User: The target is a Paraburkholderia immunity protein from a contact-dependent growth inhibition system.

Target sequence: MNMIYKNLDEFLGAYFHQDWSEDEPTADRIVNKYLSEWPRGDALLALRELEDLLSKNHDETKLRELLDEMGCYYDPSGDAMTCTSWLSNVREKMATRLLE

Starting nanobody, numbered sequentially: QVQLVESGGGLVQTGGSLRLSCAASGRIHHNYDMGWFRQAPGKEREFVSSIRGRDGSIFYANSVKGRFTISRDNAKNTVYLQMNSLKAEDTAVYYCAAFLIVGRDFPGRILHAYWGQGTQVTVSS

Here is the predicted structure of the unmutated complex.
């Protein structure tokens, strides 16, 4: 269990479970589903944790390890993205939707 | 691929006891709750008991509190339901589930679940 990123772990582990593509056809739609369903206060905590994670400037190997530990079965390379670029896009979407 | 296999069901007299087991094959992420649901003929499936994956918190339906005890053996990837003081209204097919819920409140809306095939529990007087 990731004690520092508890809310981000919950987000990624719940919504990007091993059969996530049966829920929605794309990772972007999964993020939309989370933002529409999850309590806003908890999602804001996850956003703060994601911002902290990105501020650490981890290389791609470390980011993949962290995503695996959090139970994220989505692999950004399948969509020609790095973990960094994908997570940055997720942060931007979360910030836009949650801080309006 | 995750599969859940229940065992331990059967026929028992009112006041009796049964112990259900649910063995999971495949990897279940620590965020999944594990627990039991039941379905009597002509009724909707209802929650019985669960253990929260993240913190081990235990929940019971009001109808079984004090009579049923849920436990988990992480080394065997198995969850158990000890059912004591059984009543006729406990008669149902009992399903093991590994599931994710929306939010932290319980009972919450199930986001995703793996279900076992079910085991019959019949309580006769």
């Amino acid at each position: 269990m990731n004690m520092i990123y508890k809310n981000l772990d919950e987000f990624l582990g719940a919504y990007f479970h091993q059969d996530w593509s049966e829920d929605e056809p794309t990772a972007d739609r999964i993020v939309n589903k989370y933002l529409s369903e999850w309590p806003r206060g908890d999602a804001l905590l996850a956003l703060r944790e994601l911002e902290d994670l990105l501020s650490k400037n981890h290389d791609e190997t470390k980011l993949r390890e962290l995503l695996d530990e959090m139970g994220c079965y989505y692999d950004p390379s399948g969509d020609a993205m790095t973990c960094t670029s994908w997570l940055s896009n997720v942060r931007e979407k979360m910030a836009t939707r949650l801080l309006e | 691929q995750v599969q859940l296999v229940e065992s331990g069901g059967g026929l028992v007299q009112t006041g009796g006891s049964l112990r259900l087991s649910c063995a999971a094959s495949g990897r279940i992420h620590h965020n999944y709750d594990m627990g039991w649901f039941r379905q009597a003929p002509g009724k909707e499936r209802e929650f019985v008991s669960s253990i929260r994956g993240r913190d081990g918190s235990i929940f019971y339906a009001n109808s079984v509190k004090g009579r049923f005890t849920i436990s988990r053996d992480n080394a065997k990837n198995t969850v158990y339901l000890q059912m004591n003081s059984l009543k006729a209204e406990d008669t149902a097919v009992y399903y093991c589930a590994a599931f994710l819920i929306v939010g932290r409140d319980f009972p919450g809306r199930i986001l995703h679940a793996y279900w076992g095939q079910g085991t019959q529990v019949t309580v006769s007087s």

Where does it sit?

Model: Its CDR1 and CDR2 loops meet the target's acidic helical patch at D9 and E10, while CDR3 reaches A14, Y15, W38 and the loop from H17 to D19. All structures and binding effects here are computed, not measured. Each mutant is compared with the parent sequence, the best so far, which only an improvement replaces.

User: How does binding fare with the nanobody mutations H30->Y and R54->L?

Model: It is predicted to be impaired. H30 in CDR1 hydrogen-bonds to target D9, and R54 in CDR2 forms salt bridges with D9 and E10. The mutant cannot be placed reliably; leucine's lack of charge may contribute.

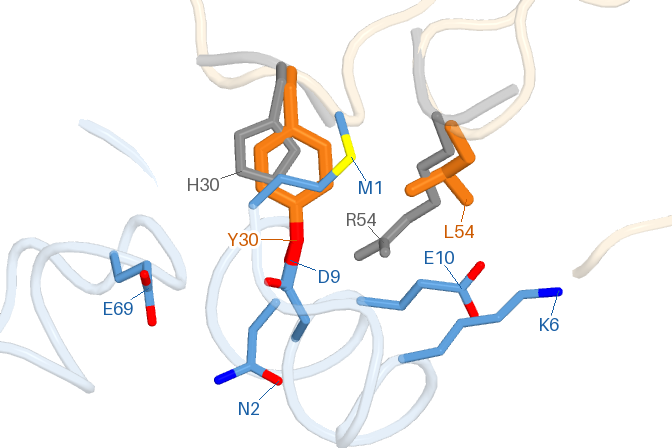
R54->L and H30->Y near target D9 and E10, with old side chains gray, new ones orange and target residues blue. In every panel, a dashed line is a polar contact in that particular model; some don't hold up in repeat predictions, and the text doesn't count them.

User: Would you keep or drop R54->F with R109->G?

Model: Either way; predicted binding hardly shifts, so the parent stays. F54 gives up the salt bridges but lies against target M1 and K6. In CDR3, G109 loses only a marginal touch on target E37, and R104 gains a salt bridge to target D42, possibly compensating.

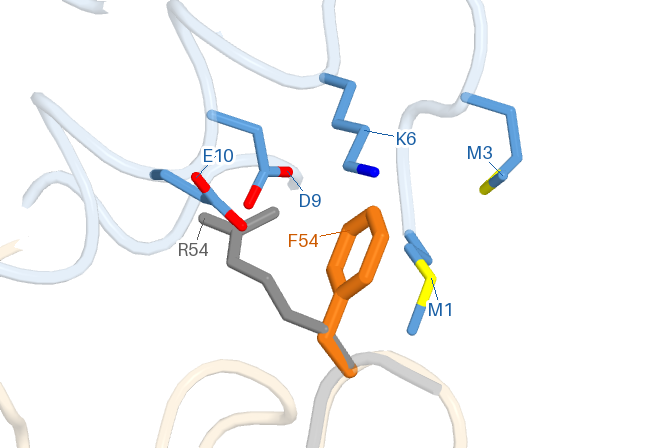
R54->F near target M1, K6, D9 and E10.

User: Do N31->K and L111->G weaken or strengthen the grip?

Model: They weaken it in the prediction, leaving no dependable pose. N31 hydrogen-bonds to target D9's backbone, and L111 covers target A14 and Y15. Glycine cannot supply that hydrophobic cover, though lysine may share the blame.

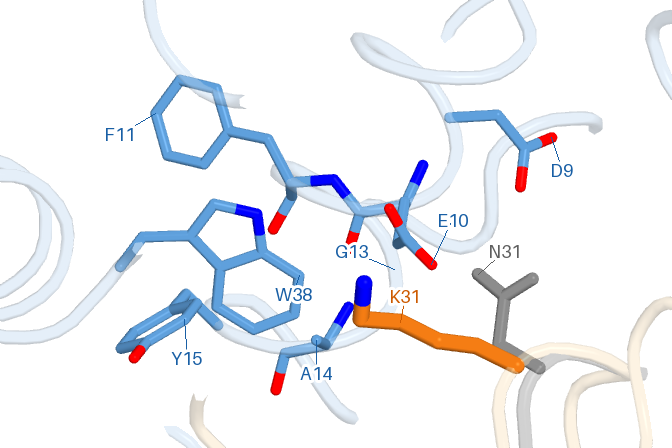
N31->K near target D9 and G13, laid onto the parent's pose.

User: What is the expected effect of H30->Y with Y32->F?

Model: Greatly enhanced binding is expected, making this the parent sequence. Y30 keeps the hydrogen bond to target D9, adds one to E69's backbone and rests against M1. F32, also in CDR1, sheds a hydroxyl and still meets target H17. Tyrosine's longer reach plausibly helps, but neither mutation is isolated.

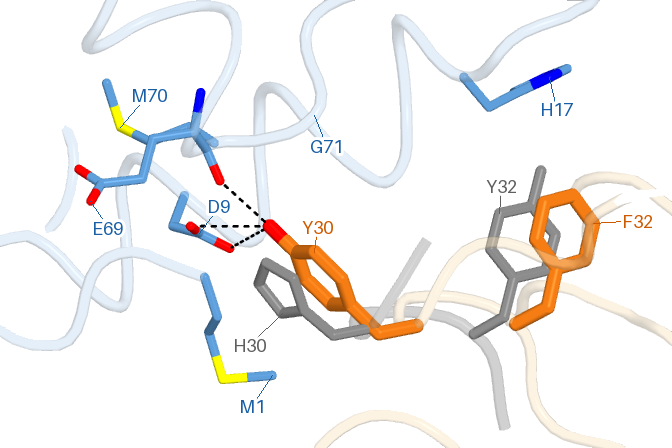
H30->Y and Y32->F near target M1, D9, H17 and E69.

User: Is binding gained or reduced with L100->A and L111->I in CDR3?

Model: Gained, by prediction, and both carry forward. Yet A100 only grazes target A14, where leucine covered A14 and H17, and I111 keeps Y15 but releases A14 and K33. Perhaps the loop settles better: Y30 gains a hydrogen bond to target M1's backbone, and H112 reaches target D23.

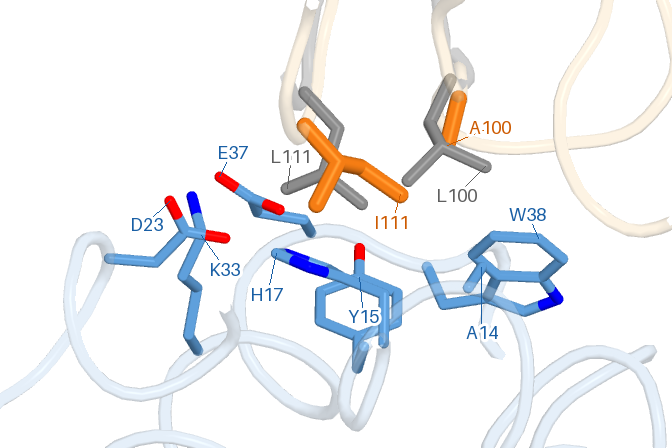
L111->I and L100->A near target A14, Y15 and H17.

User: How would you characterise Y30->H with F32->Y?

Model: Predicted binding is impaired. H30 holds target D9 but loses the backbone bonds to M1 and E69, while Y32 only skims H17. This reversal supports the Y30 and F32 pair without separating their contributions.

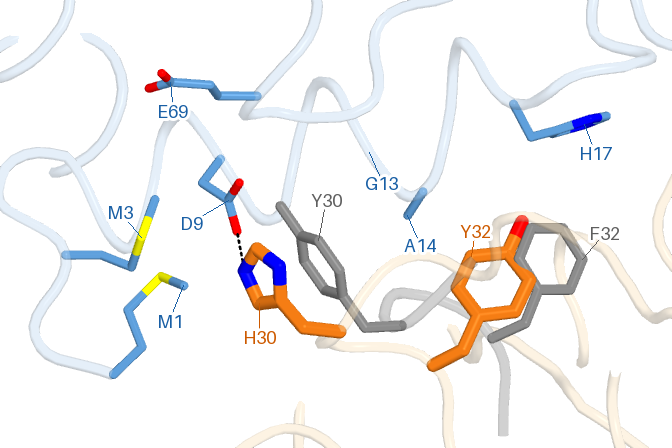
Y30->H and F32->Y near target M1, D9, H17 and E69.

User: Keep or drop Y30->F with G103->L?

Model: Drop it; modelled binding suffers badly, and no trustworthy pose emerges. Phenylalanine lacks Y30's hydrogen-bonding hydroxyl, while leucine adds bulk where CDR3 brushes target W38 and P39. Either could be responsible.

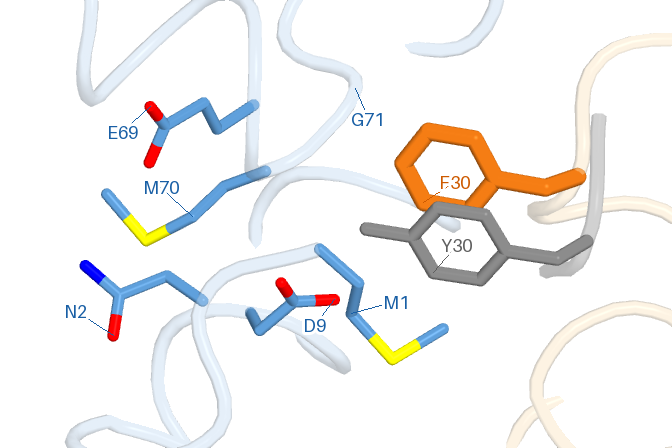
Y30->F near target M1, D9 and E69.

User: Does the grip weaken or strengthen with V102->A and Y114->M?

Model: It is predicted to weaken sharply, with the nanobody's placement uncertain. V102 sits against target E37 and W38, and Y114 hydrogen-bonds to target D19. Alanine offers less hydrophobic surface, and methionine cannot donate that bond.

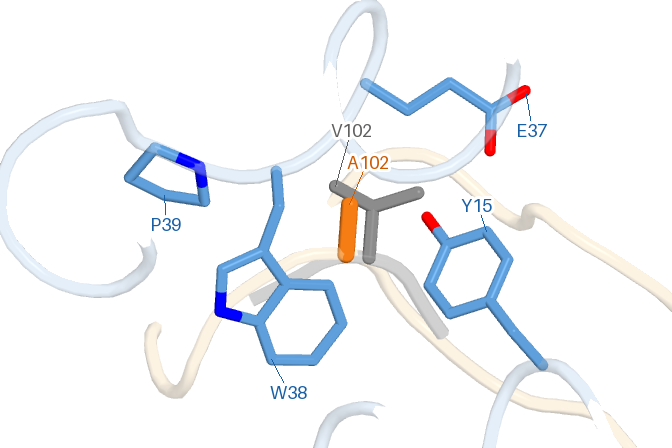
V102->A near target E37 and W38.

User: What should I expect from F106->N with R109->K?

Model: Enhanced binding is predicted, and this becomes the parent sequence. Where arginine only grazed E37 on the target helix, K109 lies against it and forms a salt bridge. That may explain the gain, although position 106, which makes no lasting target contact with either residue, could act through CDR3's shape.

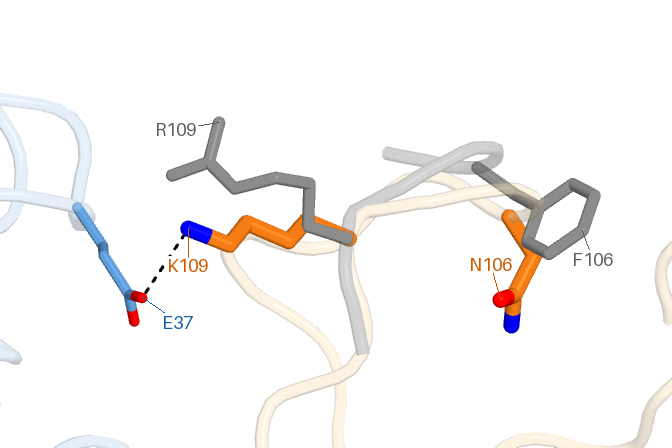
R109->K and F106->N, with target E37.

User: Is binding gained or reduced with Y30->W and R54->T?

Model: Greatly reduced, in the prediction. W30 still bonds to target D9 but loses the M1 and E69 backbone bonds. Short T54 scarcely reaches target E10 and gives up M1 and the D9 salt bridge, so both mutations plausibly loosen the same patch.

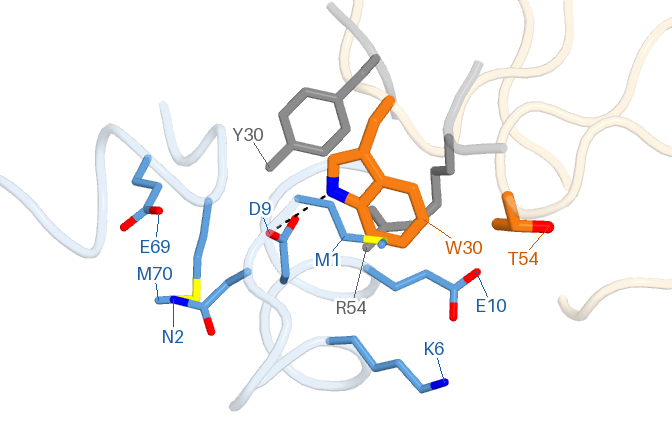
Y30->W and R54->T near target M1, D9, E10 and E69.

User: What is the outcome of R54->Q with H112->K?

Model: Impaired binding is predicted. Neutral Q54 retains target M1 and E10 but loses the D9 salt bridge. K112 gains one with target E22 while surrendering histidine's hydrogen bond to D23. The new charge pair apparently does not cover the losses.

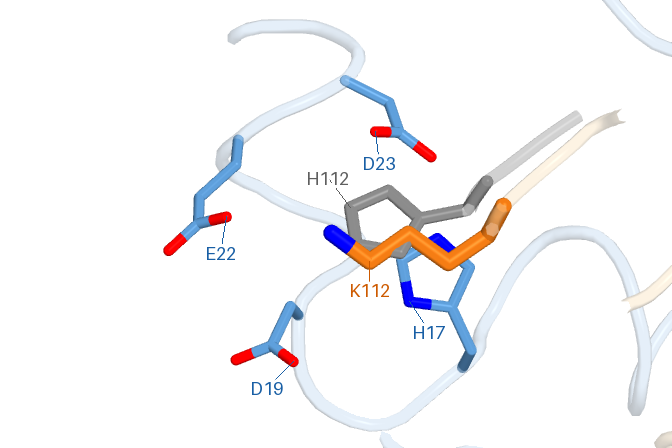
H112->K near target H17, E22 and D23.

User: Would you keep N31->H with A100->L?

Model: Either way; computed binding is about level, so the parent stands. H31 keeps target G13 and adds D9 and a backbone hydrogen bond to M70. L100 regains target H17 as F32 loses it, so gains and losses may cancel.

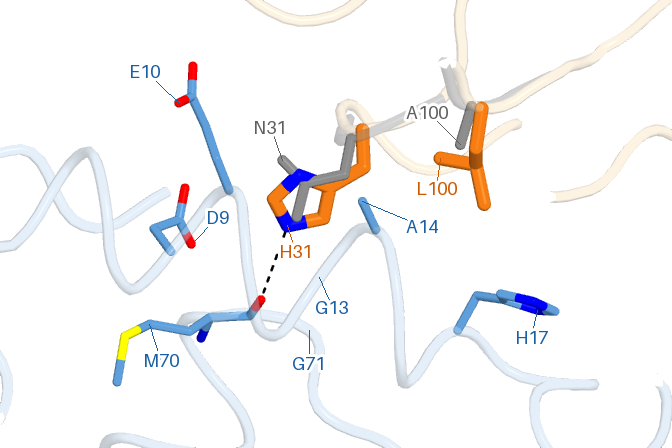
N31->H and A100->L near target G13, A14, H17 and M70.

User: Do Y30->H and I101->P weaken or strengthen the grip?

Model: They weaken it, according to the prediction. H30 again lacks tyrosine's bonds to the target backbone. Position 101 only brushes target W38 before and after, though proline could also constrain CDR3.

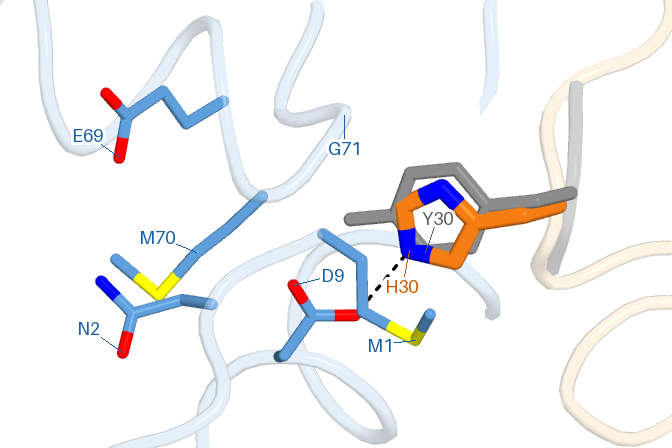
Y30->H near target M1, D9 and E69.

User: What effect is expected from G103->S with I111->R?

Model: Binding is expected to diminish greatly. S103 meets target P39, and R111 keeps Y15 while adding a salt bridge to D23 and a bond to A14's backbone. But nanobody V102 leaves target E37 and W38, and A100 leaves A14, suggesting that the larger side chains displace CDR3.

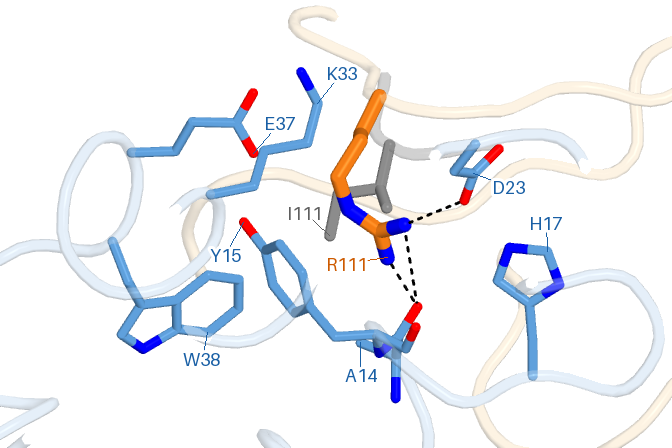
I111->R near target A14, Y15, D23 and E37.

User: Is binding gained or reduced with Y30->H and N31->H?

Model: The prediction is reduced binding. H31 adds hydrogen bonds to target D9, but H30 lacks those to the M1 and E69 backbone. Since H31 was tolerated in another pairing, losing tyrosine is the likelier cause.

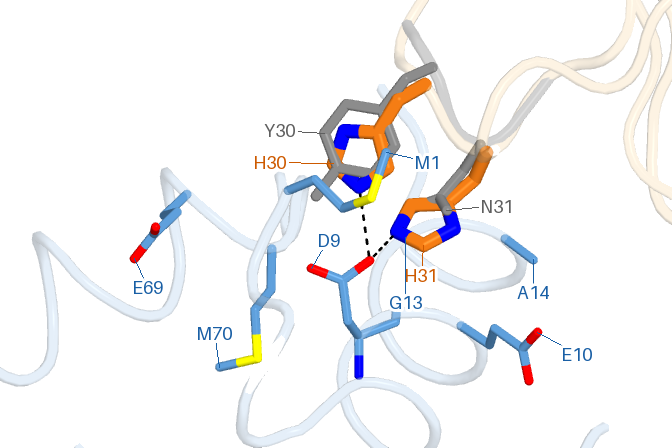
N31->H and Y30->H near target M1, D9 and E69.

User: How would you describe binding with I101->M and Y114->H?

Model: Severely impaired, as modelled. M101 grazes target W38 just as isoleucine does. H114 keeps the hydrogen bond to target D19 but no longer rests against it. Tyrosine's larger ring may matter, though the contacts hardly explain so large a drop.

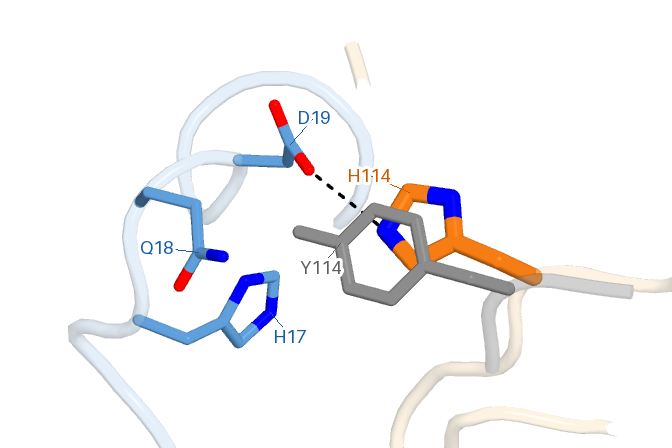
Y114->H near target H17, Q18 and D19.

User: Keep or drop G103->L with Y114->M?

Model: Drop it; predicted binding suffers greatly, with no reliable pose. Leucine may crowd target W38 and P39, and methionine cannot reproduce Y114's bond to target D19. Each appears in another much poorer mutant, but neither alone.

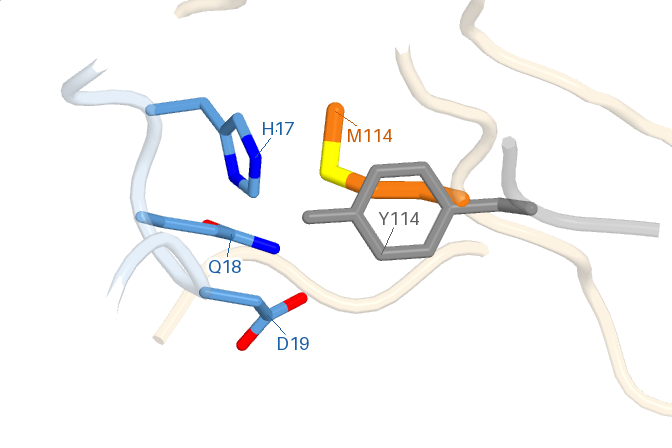
Y114->M near target H17, Q18 and D19.

User: Which design comes out best?

Model: The one carrying H30->Y, Y32->F, L100->A, F106->N, R109->K and L111->I. It has a confidently modelled interface and is predicted to bind far better than the start.

Final sequence: QVQLVESGGGLVQTGGSLRLSCAASGRIHYNFDMGWFRQAPGKEREFVSSIRGRDGSIFYANSVKGRFTISRDNAKNTVYLQMNSLKAEDTAVYYCAAFAIVGRDNPGKIIHAYWGQGTQVTVSS

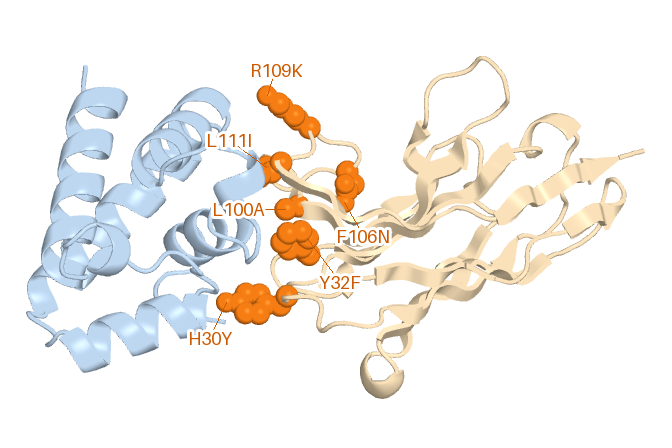
The final complex, with the target pale blue, the nanobody pale orange and side chains that differ from the start as orange spheres.

User: What does this target want from a binder?

Model: The predictions favor a tyrosine at nanobody position 30, linking target D9 with the M1 and E69 backbone, and phenylalanine at 32 against target H17. For the target's acidic residues, they favor R54 at D9, R104 at E10 and D42, K109 at E37, H112 at D23 and Y114 at D19, although one mutant tolerates phenylalanine at 54. Compact hydrophobic side chains at 100, 102 and 111 suit target A14, W38 and Y15 respectively.

They disfavor replacing Y30 or Y114, enlarging G103, shrinking V102, and putting glycine or arginine at 111. Because the mutations come in pairs, these preferences are inferences, and an added salt bridge appears to help only when the surrounding fit survives.